The site on the UPF0235 protein GXY02_03690, from an Actinomycetota bacterium, poses a mixed chemical problem. Its helices, strand and loops place arginines beside acidic groups, leucines and exposed backbone, so a nanobody must handle charge, hydrogen bonding and shape together. All structures and binding effects here come from a prediction model, not from laboratory tests.

Target: MTQTRDGGLSLAVWVTPGAQRSALAGVVDGRLRVRLAAPPVEGRANAELVRFVAQELRVTPRAVSLSAGGRSRRKLLHVAGVTLDDARRRLGL

Starting nanobody: QVQLQESGGGLVQAGGSLRLSCAASGRTISDYVMGWYRQAPGKERELVATITPSGSTIYADSVRGRFTIARDNAKNTVYLQMNSLNPEDTAVYYCNARDYPLPGGRGSDYWGQGTQVTVSS

Modelled complex:
Amino acid sequence: MTQTRDGGLSLAVWVTPGAQRSALAGVVDGRLRVRLAAPPVEGRANAELVRFVAQELRVTPRAVSLSAGGRSRRKLLHVAGVTLDDARRRLGL
Amino acid sequence: QVQLQESGGGLVQAGGSLRLSCAASGRTISDYVMGWYRQAPGKERELVATITPSGSTIYADSVRGRFTIARDNAKNTVYLQMNSLNPEDTAVYYCNARDYPLPGGRGSDYWGQGTQVTVSS
């Protein structure tokens, strides 16, 4: 994950839908692995991803947006109002 | 502020198991990211495992599948179950608590004093 020019955070994730509960599943090749408690349906999985990431980073859902990968397991998120250091601390990294 | 006390270390034969405990006082740990770190002689302290308030866990590759971190918020305690121990796991193990303030604030790290784990061949 990297700091963006506007002071936000760019977060690369790999998502696995269909889990019993949403959870972080580690980092592989600089990409955060996320299991989602949502069916593998684009709109529902993306909505749960935004909700879960906002919860873990303690920001409002409006601060989290999908910037790339809407139909892909590989997704890129933008998160406003979180520094890189704060994000790492909150995610246990 | 939170204070952390590790226990459960000791000498164990290779292949054995050990359970470390980290009792917290001063604050409840339910909103903290809790973790175990270790430092072998001549090496830098390294992450072993972390657990978030939501229960998400992250493990170092060297311990994945052998160690399990768990939290018990009712007892204000975090555990590290260590199975299939080998001599390379020999280190001082430290408990860590990370708060995370609101955006713009500074978070703090809190550390225990450490507990020695020694794995003999």

Numbering is sequential along each chain rather than following an antibody scheme. Residues belong to the binder unless marked as the target's. Each candidate is built on, and compared with, the best design so far.

## Candidate 1

Would G105->R in CDR3 make the binder better?

Prediction: Probably not; it looks unchanged. Arginine could pair with target D86, but it only grazes that residue, as glycine does. G105 stays.

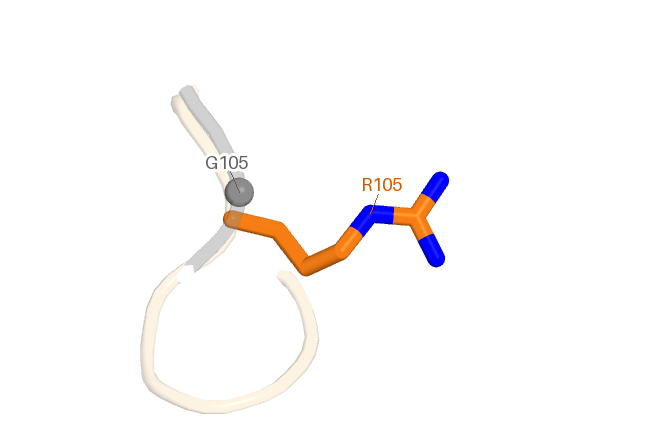
G105->R has no target residue near enough to draw; close-ups show old side chains in gray, new ones in orange and target residues in blue. The close-ups each come from a single predicted structure, whose polar contacts are dashed; the text counts only contacts that most of the models share.

## Candidate 2

Does T50->Q in CDR2 improve binding over the best design so far?

Prediction: No, binding declines sharply. T50 rests against target G92 and hydrogen-bonds to its backbone. With glutamine, no reliable complex emerges, perhaps because the longer side chain overshoots so close a partner.

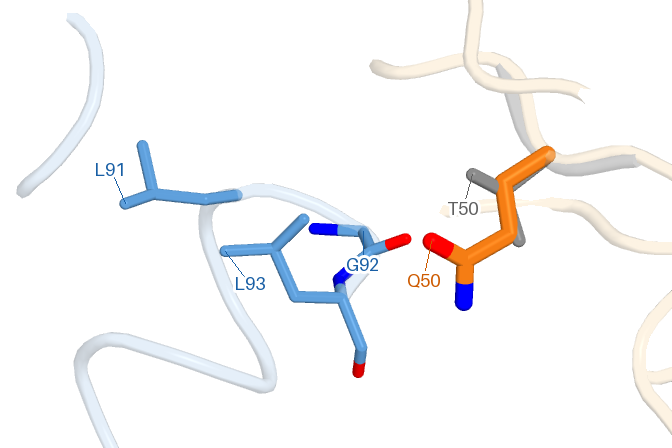
T50->Q, overlaid on the earlier pose, with target L91, G92 and L93.

## Candidate 3

Does S56->A in CDR2 make this a better binder?

Prediction: No, a much worse one. S56 lies against target L24 and hydrogen-bonds to that strand's backbone. Alanine lacks the hydroxyl and yields no dependable pose, suggesting that this bond anchors the loop.

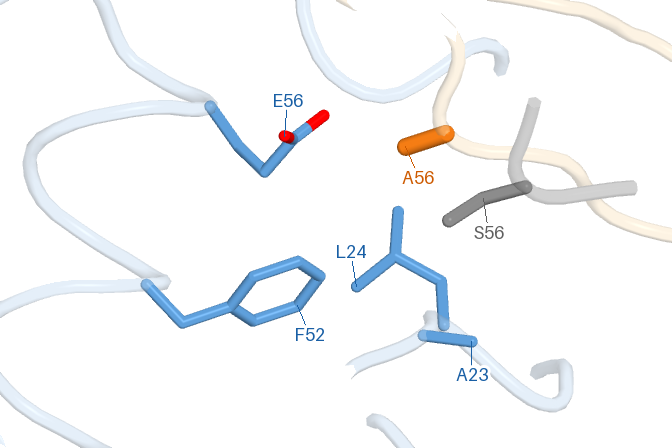
S56->A with target A23, L24, F52 and E56.

## Candidate 4

True or false: T52->S + P53->Q + L102->V strengthens binding.

Prediction: False; binding gets far weaker. In CDR2, T52 skims target E56, R90 and L91, and P53 skims target R58; L102 in CDR3 has no steady partner. Such light contacts do not explain why docking becomes uncertain, and no single substitution can be blamed.

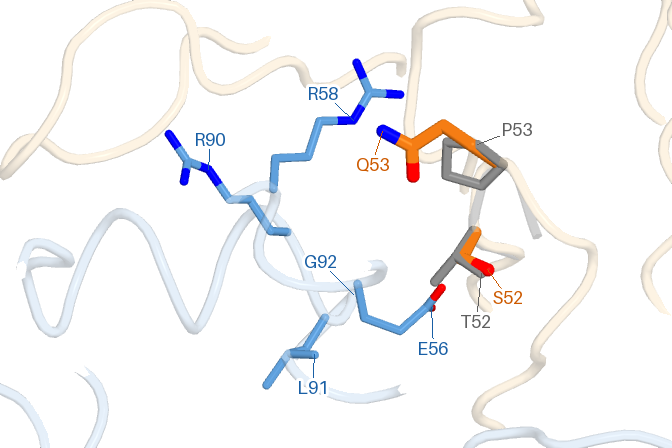
T52->S + P53->Q, overlaid on the earlier pose, with target E56, R58, R90 and L91.

## Candidate 5

Would T52->N make the binder better?

Prediction: Probably not; it looks far worse. Asparagine is also polar, yet the model cannot place this variant confidently. Threonine's compact, branched shape may suit the space beside target E56, R90 and L91 more than its light contacts imply.

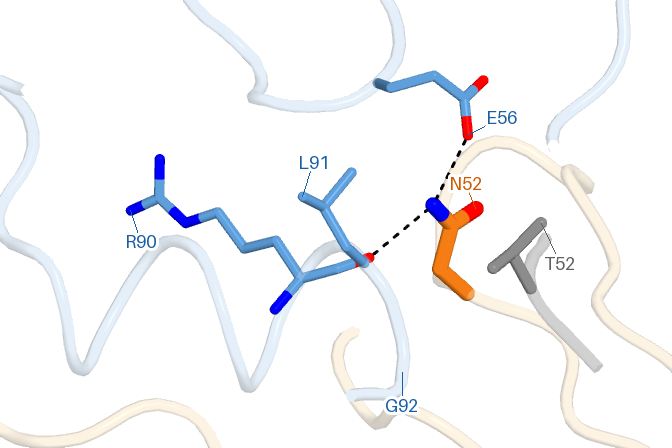
T52->N with target E56, R90, L91 and G92.

## Candidate 6

Does P53->W improve binding over the best design so far?

Prediction: No, binding is on a par. Tryptophan leans on target R58, which proline only brushes, and T52 settles against target L91. The added contact brings no evident benefit, so P53 stays.

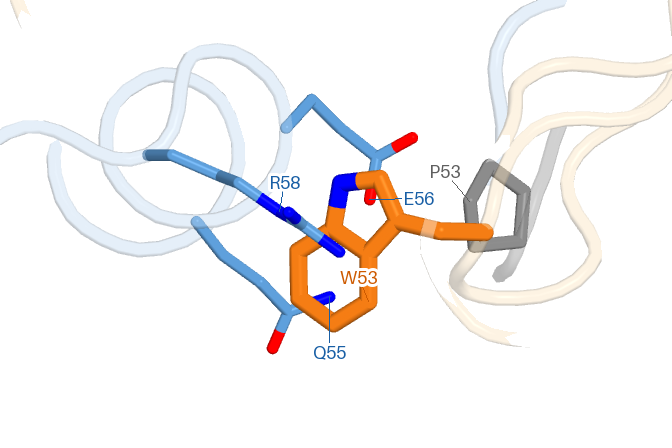
P53->W with target Q55, E56 and R58.

## Candidate 7

Does T57->A in CDR2 make this a better binder?

Prediction: Yes, it does. Both residues merely graze target L24, so their contacts do not explain the gain. A57 is carried forward.

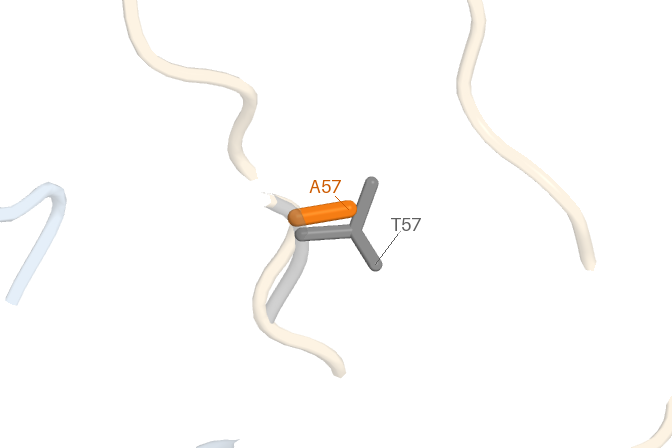
T57->A, with no target residue near enough to draw.

## Candidate 8

True or false: V33->A in CDR1 strengthens binding.

Prediction: False; binding gets much weaker. V33 presses against target R90, whose long hydrocarbon stem offers a nonpolar surface. Alanine gives no trustworthy pose, plausibly because it is too short to supply that support.

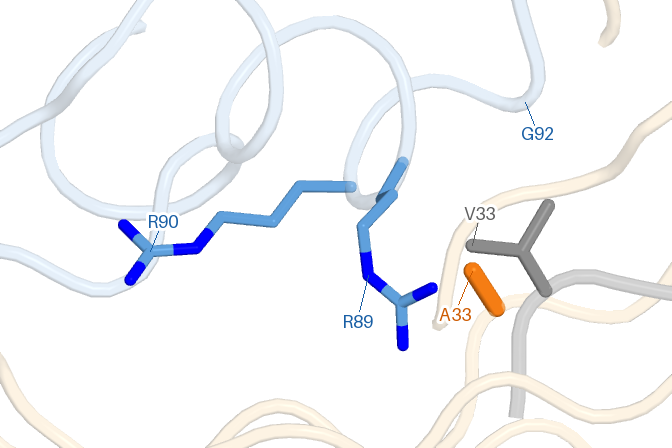
V33->A with target R89, R90 and G92.

## Candidate 9

Would T52->L make the binder better?

Prediction: Probably not; it looks far worse. In the best design so far, T52 hydrogen-bonds to target E56. Leucine cannot do so, and no convincing complex forms. Since asparagine also fares badly, the position seems to need threonine's shape as well as its polarity.

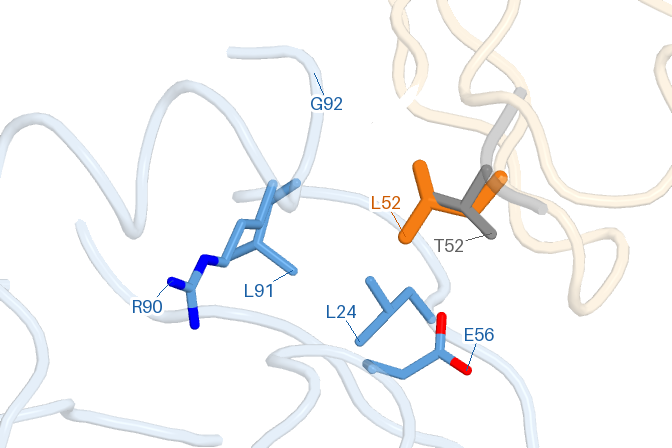
T52->L with target L24, E56, R90 and L91.

## Candidate 10

Does T50->M + R98->H + D99->E improve binding over the best design so far?

Prediction: No, binding declines steeply. T50 hydrogen-bonds to the backbone of target G92. In CDR3, R98 lies along target R89 and bonds to the backbone of target L93, while D99's backbone bonds to target R89. With all three replaced, the pose is unresolved and their separate effects are hidden.

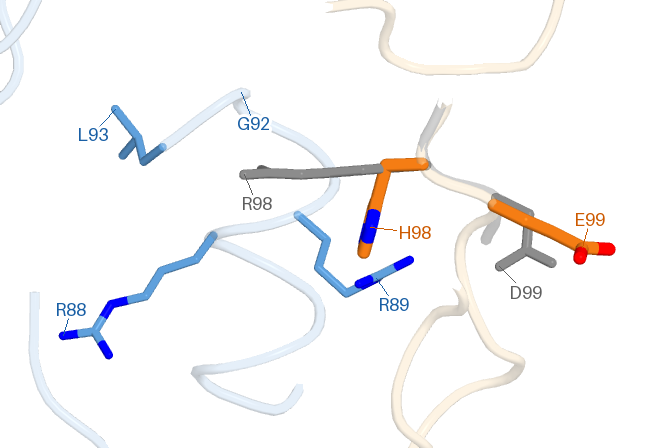
R98->H + D99->E, overlaid on the earlier pose, with target R88, R89, G92 and L93.

## Candidate 11

Does G55->A + I58->E + P101->A make this a better binder?

Prediction: No, a far worse one, with no credible docking. G55 in CDR2 brushes target R21, and P101 in CDR3 brushes target R90. I58 in CDR2 covers target G26 and L93, a nonpolar patch where glutamate's charge could be costly, though this candidate does not isolate that effect.

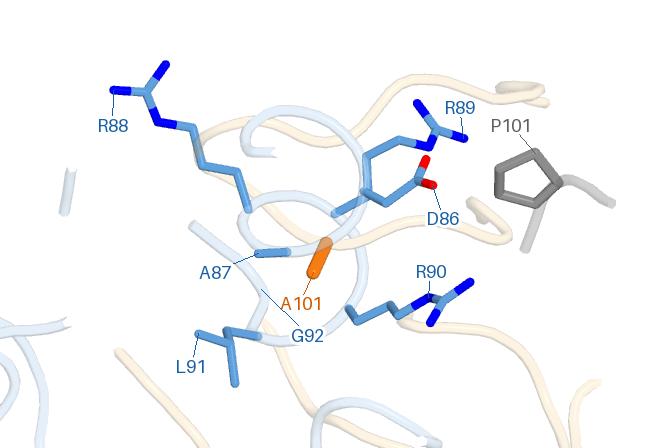
P101->A, overlaid on the earlier pose, with target D86, R89 and R90.

## Candidate 12

True or false: S56->A strengthens binding now that A57 is its neighbor.

Prediction: False; binding again gets far weaker. S56 still bonds to the backbone of target L24, and without its hydroxyl the model again finds no firm placement. A57 apparently offers no substitute.

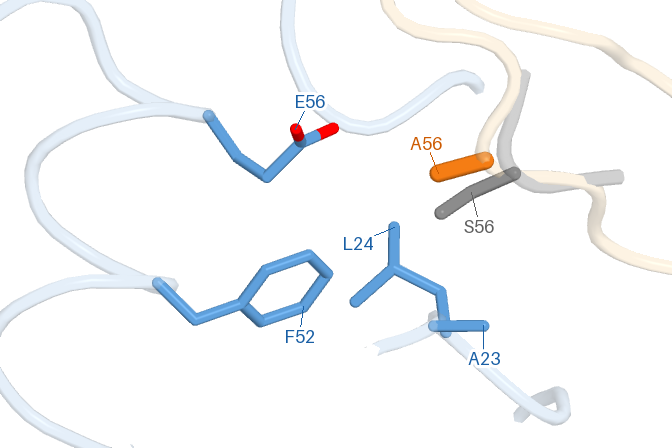
S56->A with target A23, L24, F52 and E56.

## Candidate 13

Would I58->L + L102->P + G105->R make the binder better?

Prediction: Probably, yes. L58 keeps isoleucine's contacts with target G26 and L93 and extends to target L24 and A25. P102 newly brushes target R90, to which P101's backbone now hydrogen-bonds, while R105 has no steady partner. Broader nonpolar coverage or a stiffer CDR3 could help, but the credit cannot be divided. All three are carried forward.

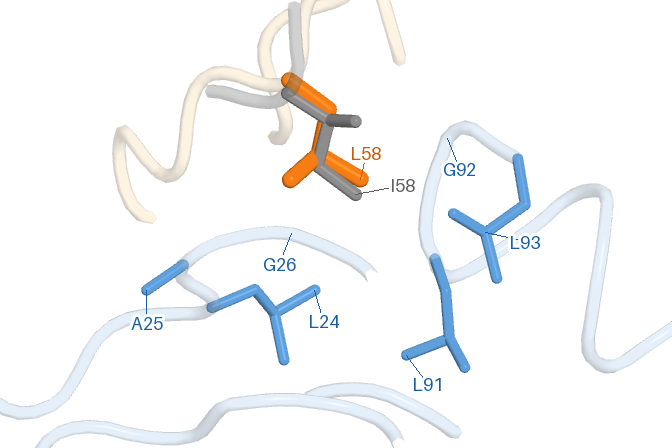
I58->L with target L24, A25, G26 and L93.

## Candidate 14

Does S54->A + D99->E + D109->Q improve binding over the best design so far?

Prediction: No, binding declines greatly, and the pose becomes uncertain. Alanine removes the hydroxyl that S54 in CDR2 offers target E56. Glutamine removes the charge behind the salt bridge from D109 in CDR3 to target R89, which D99's backbone also binds. Any of the changes may contribute.

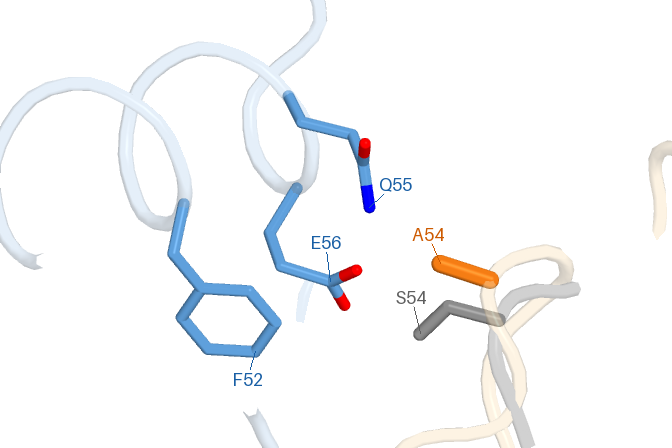
S54->A with target F52, Q55 and E56.

## Candidate 15

Does D99->E alone make this a better binder?

Prediction: No, a worse one. Glutamate keeps the charge and the backbone bond to target R89, but P101 loses its backbone bond to target R90. The longer side chain may disturb the loop's shape.

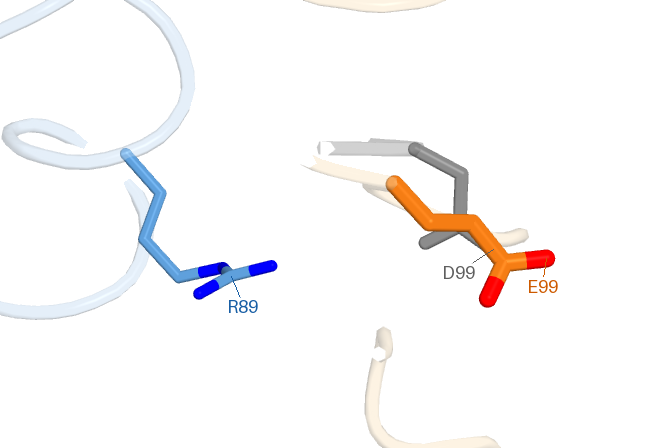
D99->E with target R89.

## Candidate 16

True or false: T50->I + P101->T + D109->G strengthens binding.

Prediction: False; binding gets far weaker, with no settled pose. Isoleucine cannot reproduce T50's hydrogen bond to target G92, and glycine cannot form D109's salt bridge to target R89. Threonine may also loosen the backbone with which P101 binds target R90. These effects cannot be separated.

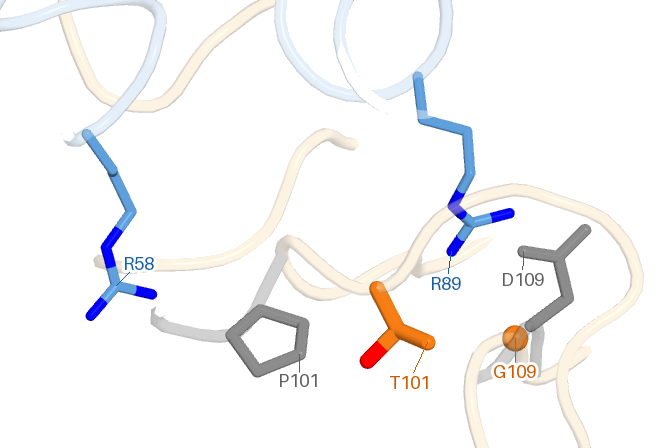
P101->T + D109->G, overlaid on the earlier pose, with target R58 and R89.

## Candidate 17

Would R98->H alone make the binder better?

Prediction: Probably not; it looks much worse. Histidine avoids having a positive charge close to target R89, and both touches and hydrogen-bonds to it. However, the bond to target L93's backbone disappears, as do the backbone bonds from D99 and S108 to target R89. Arginine's reach seems to outweigh the repulsion.

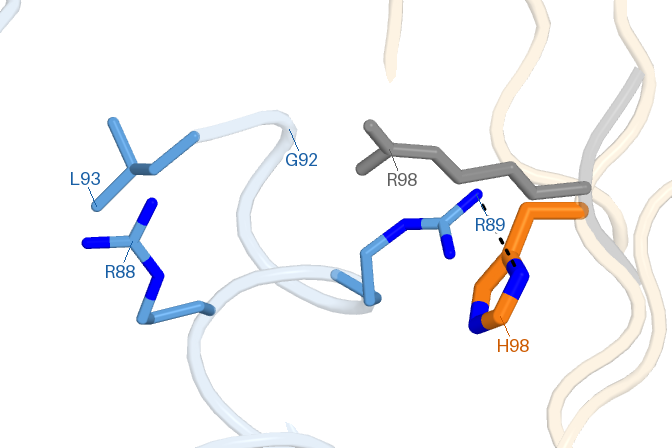
R98->H with target R88, R89, G92 and L93.

## Candidate 18

Does D99->P improve binding over the best design so far?

Prediction: Yes, binding improves. Proline gives up the backbone bond to target R89 and only skims it, P101 loses its bond to target R90, and R98 gains contact with target G92. Proline's ring may hold CDR3 in a favorable shape. P101's bond is lost with both glutamate and proline, so that loss alone cannot decide the outcome. P99 is carried forward.

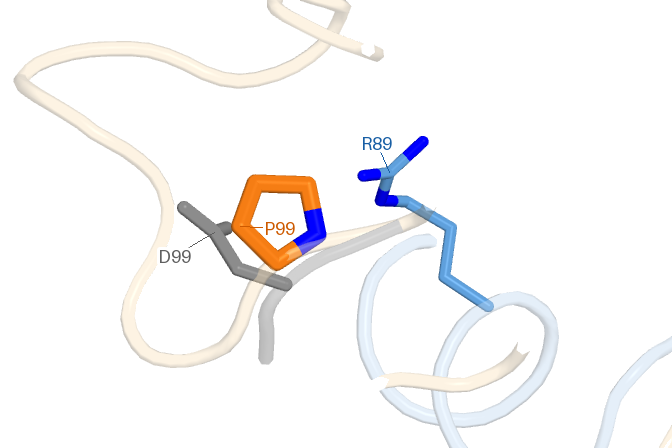
D99->P with target R89.

## Candidate 19

Does P53->Q + Y100->Q + R106->K make this a better binder?

Prediction: No, a worse one. Q53 grazes target R58 as proline does. In CDR3, Y100 lies against target R58 and R90, but Q100 keeps only the latter, and K106 loses arginine's contact with target D86. D31 in CDR1 also loses its backbone bond to target R58. Losing an aromatic face between arginines may matter, but is not tested alone.

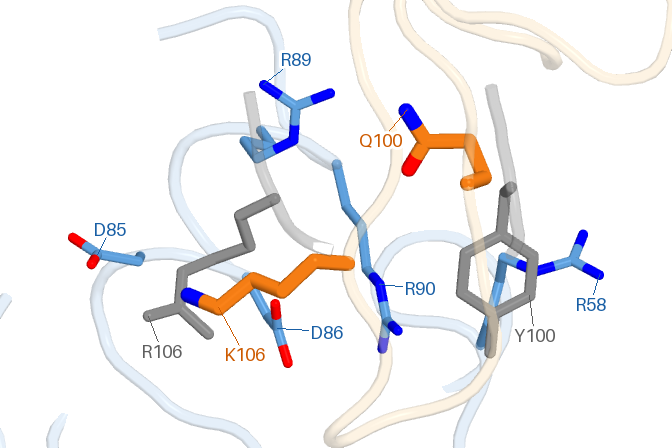
Y100->Q + R106->K with target R58, D86, R89 and R90.

## What this target wants

The best design overall is candidate 18, carrying T57->A + I58->L + D99->P + L102->P + G105->R. It is predicted to bind far better than the starting nanobody, with a confidently modelled interface.

Final sequence: QVQLQESGGGLVQAGGSLRLSCAASGRTISDYVMGWYRQAPGKERELVATITPSGSALYADSVRGRFTIARDNAKNTVYLQMNSLNPEDTAVYYCNARPYPPPGRRGSDYWGQGTQVTVSS

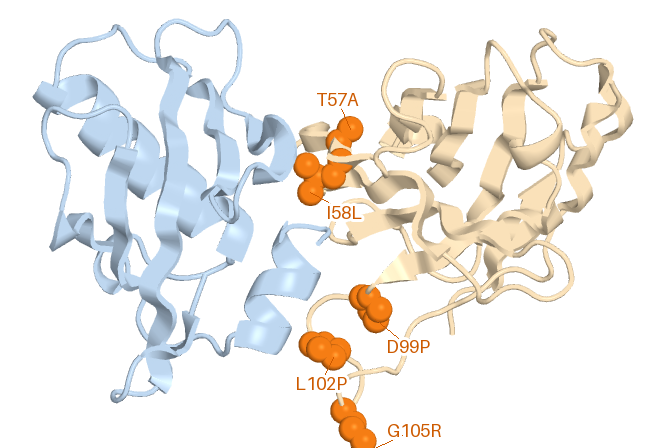
The final complex, with the target pale blue, the binder pale orange and side chains that differ from the start as orange spheres.

The predictions favor small hydroxyl side chains in CDR2: T50 at the backbone of target G92, S56 at the backbone of target L24, and T52 at target E56. They also favor valine at 33 against target R90, and a long arginine at 98 reaching target R89, G92 and L93. Alanine at 57 and proline at 99 help, perhaps through loop shape.

Evidence from combined substitutions is less direct, but points to nonpolar leucine at 58 over target A25, G26 and L93, a hydroxyl at 54 for target E56, an aromatic ring at 100 between target R58 and R90, and an acid at 109 for target R89. D31 and R106 add contacts with target R58 and D86, respectively.

The predictions disfavor larger side chains at 50 or 52, alanine at 33 or 56, histidine at 98 and glutamate at 99. Extra bulk at 53, or positive charge at 105 by itself, brings no predicted gain.